Target, IacB protein: MHRVLFCIGINQNFMNATAEEGKQVWQAFSQMMQGIDELPGVTILGIMDDDRIMVGPSATAPWTAYIMADVPDYEAVVTACNFFRTIPVGDGTYKLWKYARVEARIGRELVVPE

Starting antibody Fv: VH: QVQLQQWGAGLLKPSETLSLTCAVYGGSASSHVSSWIRQPPGKGLEWIGEILSEIVTNYNPSLKSRVTISVDTSKNQFSLKLSSVTAADTAVYYCARLNGLYPAYESDNWGQGTLVTVSS VL: DVVMTQSPLSLPVTPGEPASISCRSSQSLGYIAGESALDWYLQKPGQSPQLLIYLGSNRASGVPDRFSGSGSGTDFTLKISRVEAEDVGVYYCMQFLMVPDTFGQGTKVEIK

This is the structural model for those sequences.
């Protein structure tokens, strides 16, 4: 069992999307989340964005959203990332990865000693 | 090294269903995008469709009504069915794992090809 | 569908000389800064296709450095700096930004 942080960054194609296209991208994102939840042994622990405010030294990072999950093996991580490559947006001409990129940080539960 | 091996019937009559299977060795059939491509004799390549796990499929719109791609995770295999074949479906059929952005870069892998001939 | 147009369709070459193959798409293939959703394949006689160049300009694993890809937007080029006898076959460009994935018509490279 691995503790994984999926880091998601939207790109200019999403920033330039019309309201209707944006709605379709959010529908595809929802399908991606459902796909991850359907993977055997995966437990989503939390989902967040960073749109409220940043406190501390700024780093140049492309990430705007984060999914924390417990994942049973490395293949499940690869499948989850490949949902961006495959899940269609709108009429299916484009796929989610046109609008967003994903990377995975694969680790373990951090146990802080006393 | 990832290797793909494919099999299935090579001679069909019109209206039958084409059925091909591809086995993946040294990698996963379900965690990576698994694809089918065909090439009519002496002609170029045509993408048929792709599958990721048992969850996402995408098909060429020109074939969508007749095509089914599936994966069997327990056997590490994926398959193609193309119904209601005609002579226009005569081609060499390839299974493949095309360009994978996830994980980061790896080479593509193709099966050896299967000539399917649809007789009159 | 995105139409991929290759030129030339037939390219007789002399070993040791350079070769250049053009691929033009009916729509822009820019997907992320500096990268295009375009790959190049070689199908040697009697063989399955094999990847040469991915994302417009990156050589696949094991591909000799005499092969290079360039271009952006709608115009892409594959170059072979010094053609060898083993380079004969049909070269295809492929786009994968838009469904369906589509291939160019192919460029047959053969020894003069």
């Amino acid at each position: 069992m691995h503790r994984v942080l999926f880091c998601i960054g939207i790109n200019q194609n999403f920033m330039n999307a019309t309201a209707e296209e944006g709605k379709q991208v959010w529908q595809a994102f929802s399908q991606m989340m459902q796909g991850i939840d359907e993977l055997p042994g995966v437990t989503i622990l939390g989902i967040m964005d960073d749109d409220r405010i940043m406190v501390g030294p700024s780093a140049t990072a492309p990430w705007t959203a984060y999914i924390m999950a417990d994942v049973p093996d490395y293949e499940a991580v690869v499948t989850a990332c490949n949902f961006f490559r495959t899940i269609p947006v709108g009429d299916g001409t484009y796929k989610l990865w046109k609008y967003a990129r994903v990377e995975a940080r694969i680790g373990r539960e951090l146990v802080v000693p006393e | 090294q990832v290797q793909l091996q494919q099999w299935g019937a090579g001679l069909l009559k019109p209206s039958e269903t084409l059925s091909l299977t591809c086995a993946v060795y040294g990698g996963s059939a379900s965690s990576h995008v698994s694809s089918w491509i065909r090439q009519p004799p002496g002609k170029g390549l045509e993408w048929i469709g792709e599958i990721l796990s048992e969850i996402v499929t995408n098909y060429n719109p020109s074939l969508k009504s007749r095509v089914t791609i599936s994966v069997d995770t327990s056997k590490n295999q994926f398959s193609l069915k193309l119904s209601s074949v005609t002579a226009a479906d005569t081609a060499v059929y390839y299974c493949a794992r095309l360009n994978g952005l996830y994980p980061a870069y790896e080479s593509d892998n193709w099966g050896q090809g299967t000539l399917v001939t649809v007789s009159s | 569908d995105v139409v991929m147009t290759q030129s030339p369709l037939s390219l007789p070459v002399t070993p040791g000389e350079p070769a250049s193959i053009s691929c033009r798409s009916s729509q822009s293939l820019g997907y992320i800064a500096g990268e295009s959703a375009l790959d190049w394949y070689l199908q040697k006689p009697g063989q399955s296709p094999q990847l040469l160049i991915y994302l417009g300009s990156n050589r696949a694993s094991g591909v000799p450095d005499r092969f290079s890809g360039s271009g952006s937007g709608t115009d892409f080029t594959l170059k072979i700096s010094r053609v060898e006898a083993e380079d004969v076959g049909v070269y295809y460009c492929m786009q994968f930004l838009m469904v369906p994935d589509t291939f160019g018509q192919g460029t047959k490279v053969e020894i003069k």

The heavy chain (HC) meets a helical stretch of the target from E75 to T86, while the light chain (LC) covers the G92 to K95 loop and nearby W97. Antibody residues are marked HC or LC and numbered sequentially along each chain; unmarked residues belong to the target. All structures and binding changes here are computed, not measured. The starting design is the first incumbent.

## Round 1: HC 28, 52 and 53

The variant with HC S28G, HC L52F and HC S53V is predicted to be an impaired binder. In CDR-H2, HC F52 touches the same T79, N82, F83 and T86 as the leucine. HC V53 reaches F83, but HC I55 loses it, which may reflect crowding. HC G28 still only grazes E75.

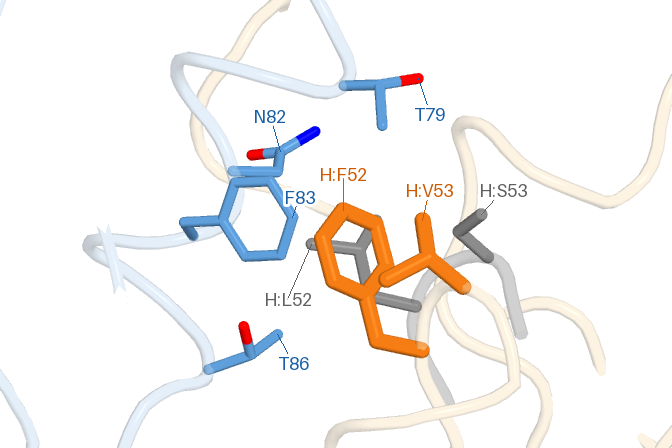
HC L52F and HC S53V beside T79, N82, F83 and T86, with old side chains gray, new ones orange and target residues blue. Only one of the repeated predictions is pictured each time, with dashes for its possible hydrogen bonds; some don't hold up in repeat predictions, and the text doesn't count them.

## Round 2: HC 50 and 52

HC E50D with HC L52P would, on this prediction, make binding much weaker. No reliable pose emerges, so the new contacts are unknown. Shortening HC E50 could break its salt bridge with K95, and proline could distort the loop that holds HC L52 against the helix.

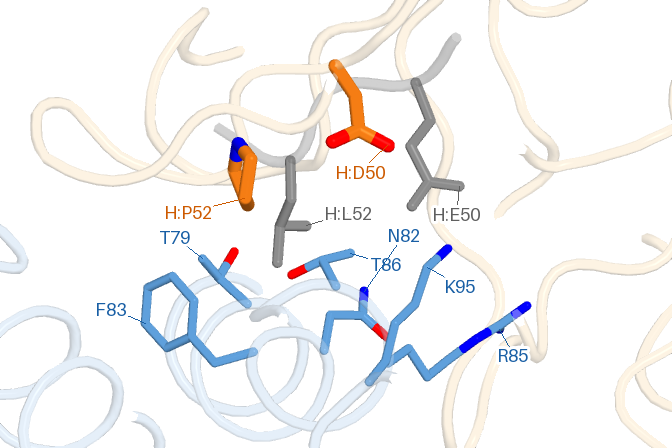
HC L52P and HC E50D with N82, F83, T86 and K95.

## Round 3: HC 31 and 52

The HC S31H, HC L52I variant seems, as modelled, to bind far less strongly than the incumbent. In CDR-H1, HC S31 lies against E75 and V78 and hydrogen bonds to N82 through its backbone. Histidine gives up V78 and N82 for bonds to T79, perhaps because it needs more room. HC I52 keeps the leucine's partners.

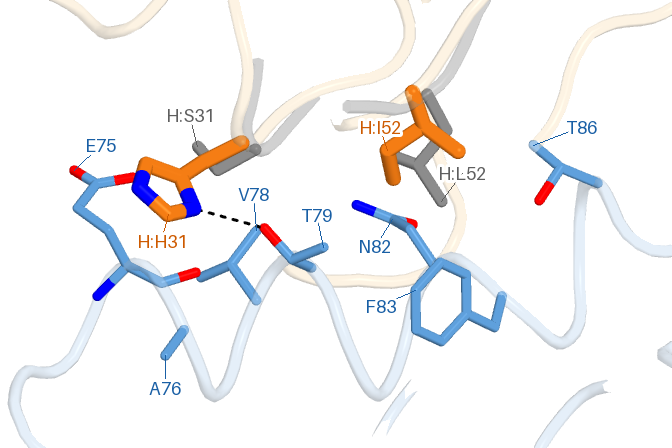
HC L52I and HC S31H near E75, V78, T79, N82 and F83.

## Round 4: HC 53 and 56, LC 101

With HC S53K, HC V56E and LC D101Y in place, the binder is predicted to underperform the incumbent. HC K53 reaches T79, but HC E56 loses the valine's contacts with F83 and I87, greasy neighbours that probably suit a charge poorly. LC Y101 only brushes the target, and the salt bridge from HC E50 to K95 disappears.

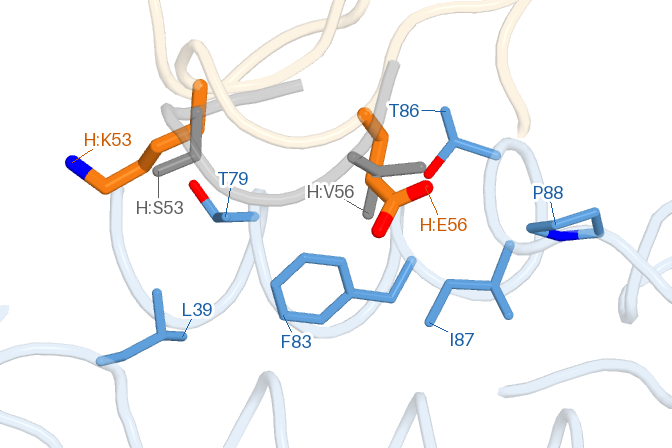
HC V56E and HC S53K near T79, F83, T86 and I87.

## Round 5: HC 31 and 102

The HC S31R, HC Y102Q variant looks like a worse binder in the model. HC R31 gains a salt bridge with D73 and bonds to T79 but, like histidine, loses V78 and N82. In CDR-H3, HC Q102 settles against V78, where the tyrosine had skimmed R101 and V102. A new charge pair does not guarantee a gain.

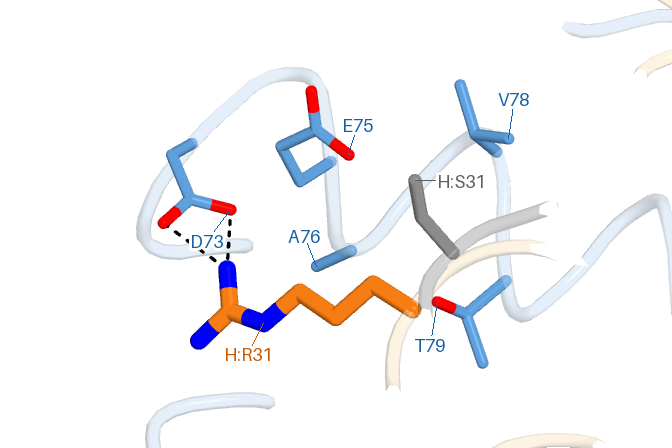
HC S31R with D73, E75, V78 and T79.

## Round 6: HC 29 and LC 96

With HC A29V and LC F96D, predicted binding goes up. In CDR-L3, LC F96 simply rests against W97. The aspartate keeps that contact, forms a salt bridge with R85 and hydrogen bonds through its backbone to K95 and W97. This charge pairing is a plausible cause, although HC V29, which makes no lasting contact, could help indirectly. Both replacements carry forward in the new incumbent.

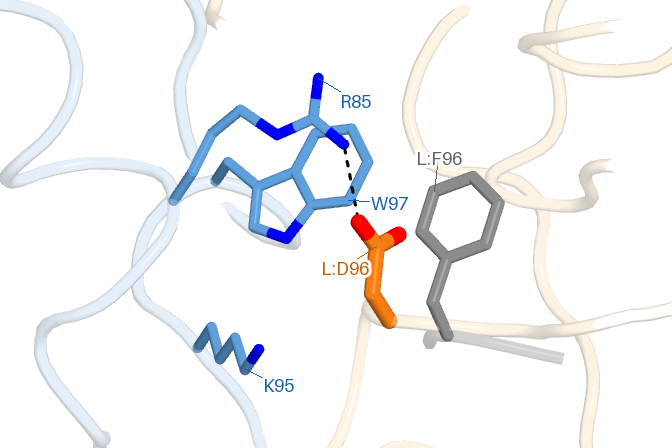
LC F96D with R85, K95 and W97.

## Round 7: LC 30 and 32

LC G30L with LC I32A gives a binder predicted to be roughly equivalent. In CDR-L1, LC L30 keeps the glycine's backbone bond to N13. LC A32 retains R101, reaches Y99 and A100, and adds backbone bonds to N11, W97 and K98. The contacts do not explain why this brings no gain, and the incumbent stays.

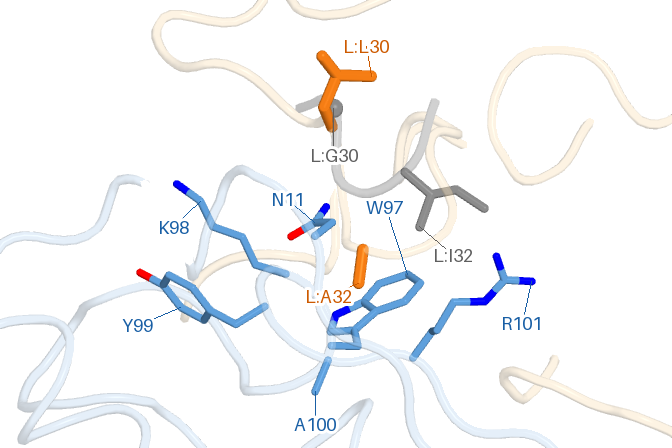
LC I32A and LC G30L near N11, W97, K98 and R101.

## Round 8: HC 101, LC 27 and 32

HC L101W, LC Q27I and LC I32Y would leave predicted binding about the same. The CDR-H3 tryptophan keeps the leucine's C81, N82 and R85 contacts and extends to W97 and V102. LC I27 exchanges a hydrogen bond with Y94 for nonpolar contact, while LC Y32 still meets R101. Gains and losses may cancel; none of these replacements is kept.

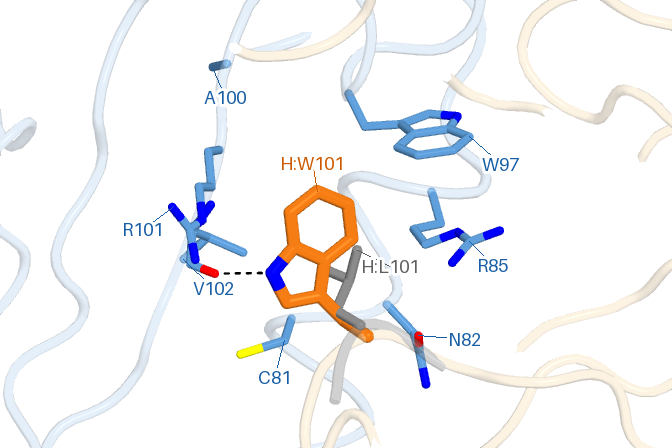
HC L101W among C81, N82, R85, W97 and V102.

## Round 9: HC 101, LC 31 and 98

The variant carrying HC L101F, LC Y31I and LC M98Q appears in the model to bind more strongly than the incumbent. HC F101 gives up C81 and N82 and lies against R85 and W97, both good partners for an aromatic ring. LC I31 preserves the tyrosine's contacts with N11 and W97. LC Q98 keeps T93 and Y94 and adds a hydrogen bond to the G92 backbone, which methionine did not make. The credit cannot be divided, and all three join the incumbent.

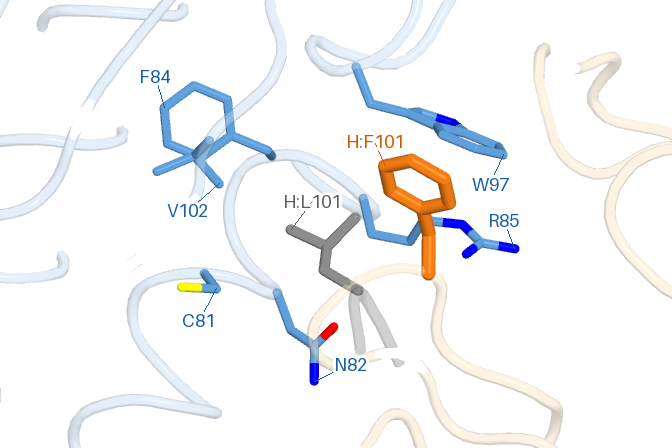
HC L101F near C81, N82, R85 and W97.

## Round 10: LC 96 and 99

With LC D96W and LC V99S, the binder is expected to fall short of the incumbent. LC W96 touches R85 and W97 but loses the salt bridge and backbone bonds, consistent with this position favoring an acid over a ring. LC S99 stays bonded to T93 but loses the valine's contact with K95.

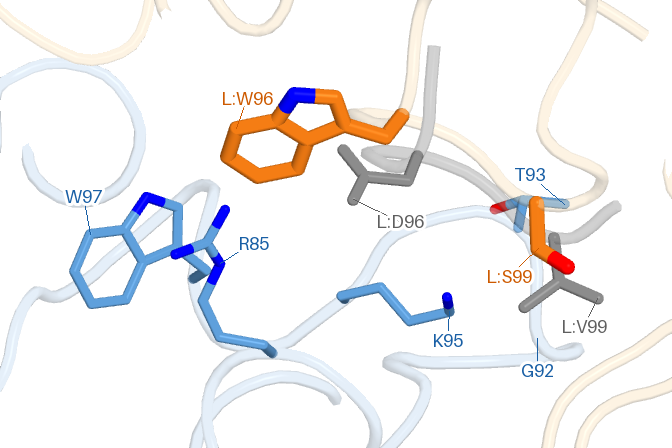
LC D96W and LC V99S with R85, T93, K95 and W97.

## Round 11: HC 52, 58 and 101

The HC L52R, HC N58K, HC F101Y variant looks like a far worse binder in the prediction. The model cannot place it with confidence. Arginine at HC 52 might put a charge against F83, lysine could forfeit the HC N58 bond to the T86 backbone, and tyrosine adds a hydroxyl that may not fit near R85 and W97.

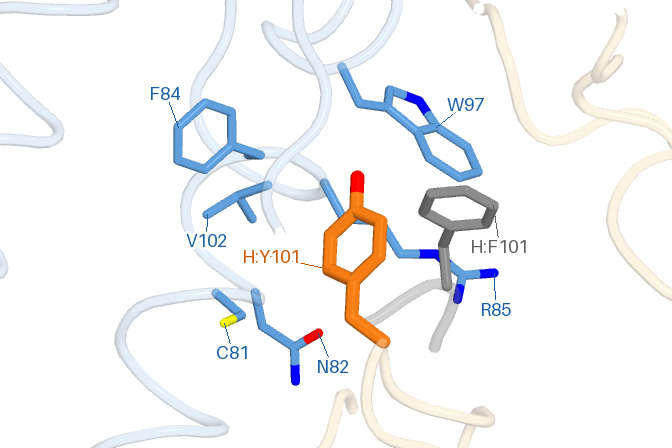
HC F101Y with C81, N82, R85 and W97.

## Round 12: HC 31 and 52, LC 31

For HC S31E, HC L52P and LC I31Y, predicted binding drops sharply. HC E31 loses the serine's contacts and sits close to E75, where like charges should repel. HC P52 retains only T86. LC Y31 restores the starting residue, keeping N11 and W97 and adding K98, so the heavy chain replacements are the likelier cause.

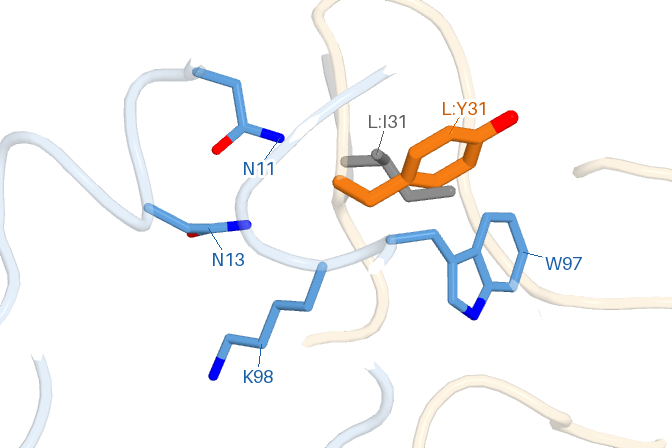
LC I31Y with N11, N13, W97 and K98.

## Round 13: HC 55, 58 and 101

HC I55L, HC N58Y and HC F101V yield a severely impaired binder, as computed. HC L55 still meets F83, but HC Y58 trades the hydrogen bond to the T86 backbone for contact with P88 and G92. HC V101 touches V78 and C81 instead of R85 and W97, which it may be too short to reach.

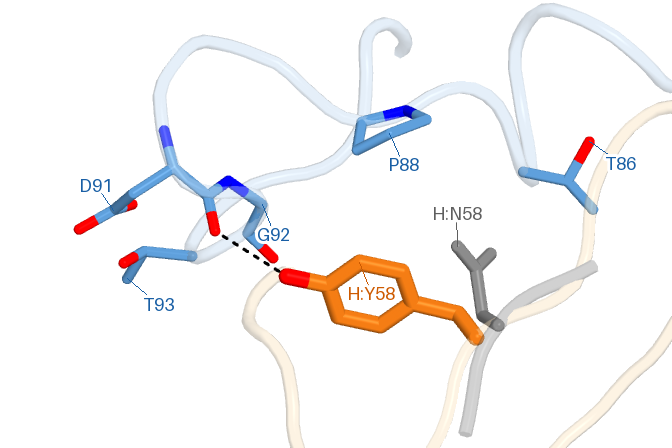
HC N58Y near T86, P88 and G92.

## Round 14: HC 58, 100 and 102

HC N58F, HC G100D and HC Y102D are predicted to make binding much weaker. HC F58 lies against T86, P88 and G92 but cannot make the asparagine's hydrogen bond. HC D100 bonds to N82, placing a charged side chain where glycine had none. HC D102 leaves the tyrosine's partners, C81 and V102, for Y74 and V78.

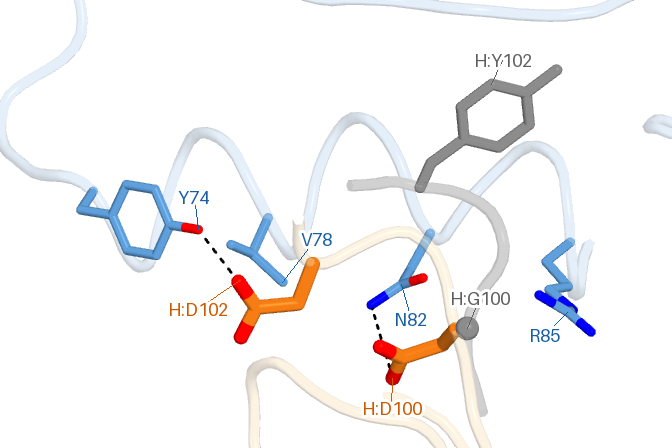
HC Y102D and HC G100D with Y74, V78, N82 and R85, the old binder laid onto the new pose.

## Round 15: HC 55 and 102

The HC I55V, HC Y102D variant seems, by prediction, to bind about as strongly as the incumbent. HC V55 keeps F83. HC D102 loses C81 and V102 and only grazes Y74, while HC F101 picks up C81 and the HC G100 backbone bonds to R85, possibly compensating. This points toward HC N58F or HC G100D as the trouble in round 14. The incumbent stays.

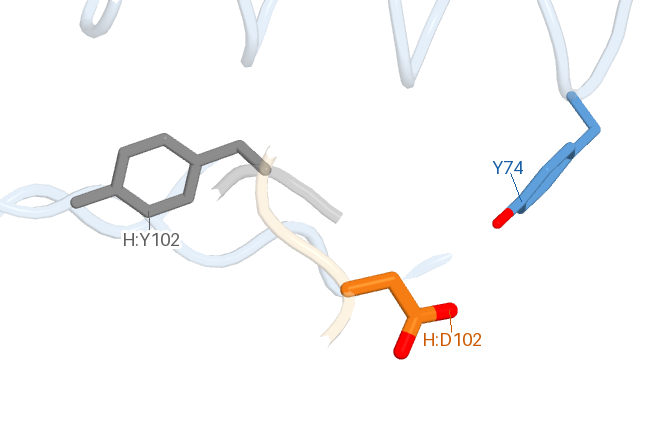
HC Y102D near Y74, the old binder laid onto the new pose.

## Round 16: HC 52 and LC 96

With HC L52M and LC D96E in place, the modelled binder underperforms the incumbent. HC M52 holds N82 and F83 but loses T79 and T86. LC E96 keeps the R85 salt bridge but loses the backbone bond to K95, perhaps because its extra length shifts the loop. Even conservative replacements can disturb a fit.

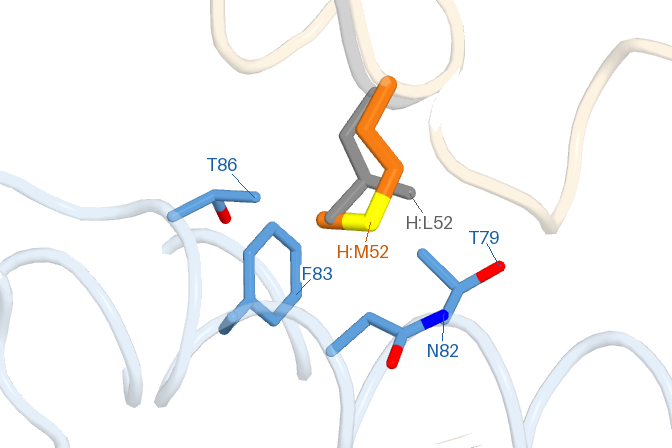
HC L52M with T79, N82, F83 and T86.

## The design and its target

The best design comes from round 9. It carries HC A29V, HC L101F, LC Y31I, LC F96D and LC M98Q, and is predicted to bind better than the start, with a confidently modelled interface.

Final sequences: VH: QVQLQQWGAGLLKPSETLSLTCAVYGGSVSSHVSSWIRQPPGKGLEWIGEILSEIVTNYNPSLKSRVTISVDTSKNQFSLKLSSVTAADTAVYYCARLNGFYPAYESDNWGQGTLVTVSS VL: DVVMTQSPLSLPVTPGEPASISCRSSQSLGIIAGESALDWYLQKPGQSPQLLIYLGSNRASGVPDRFSGSGSGTDFTLKISRVEAEDVGVYYCMQDLQVPDTFGQGTKVEIK

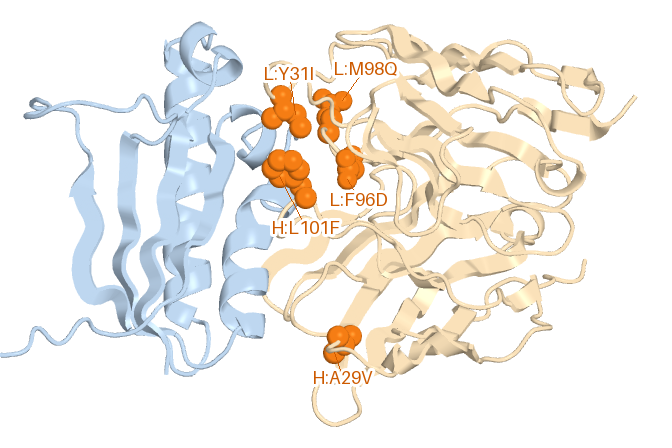
The final complex, target pale blue and binder pale orange, with side chains that differ from the start as orange spheres.

Along the target helix, the predictions favor a small serine at HC 31, leucine at HC 52, and aliphatic side chains at HC 55 and HC 56 against F83. They favor asparagine at HC 58 for the T86 backbone bond. Around R85, K95 and W97, they favor acids paired with the positive charges, HC E50 and LC D101 for K95 and LC D96 for R85, with phenylalanine at HC 101 against R85 and W97. LC L97, LC Q98 and LC V99 hold the G92 to K95 loop through nonpolar contact and backbone hydrogen bonds. HC 102 and LC 32 appear more tolerant.

The predictions disfavor larger or charged residues at HC 31, every replacement tried at HC 52, a charge at HC 56, and rings at HC 58 or LC 96. Because replacements always came in groups, these preferences are inferences. Overall, they favor matched charges and preserved backbone bonds over simply adding contacts.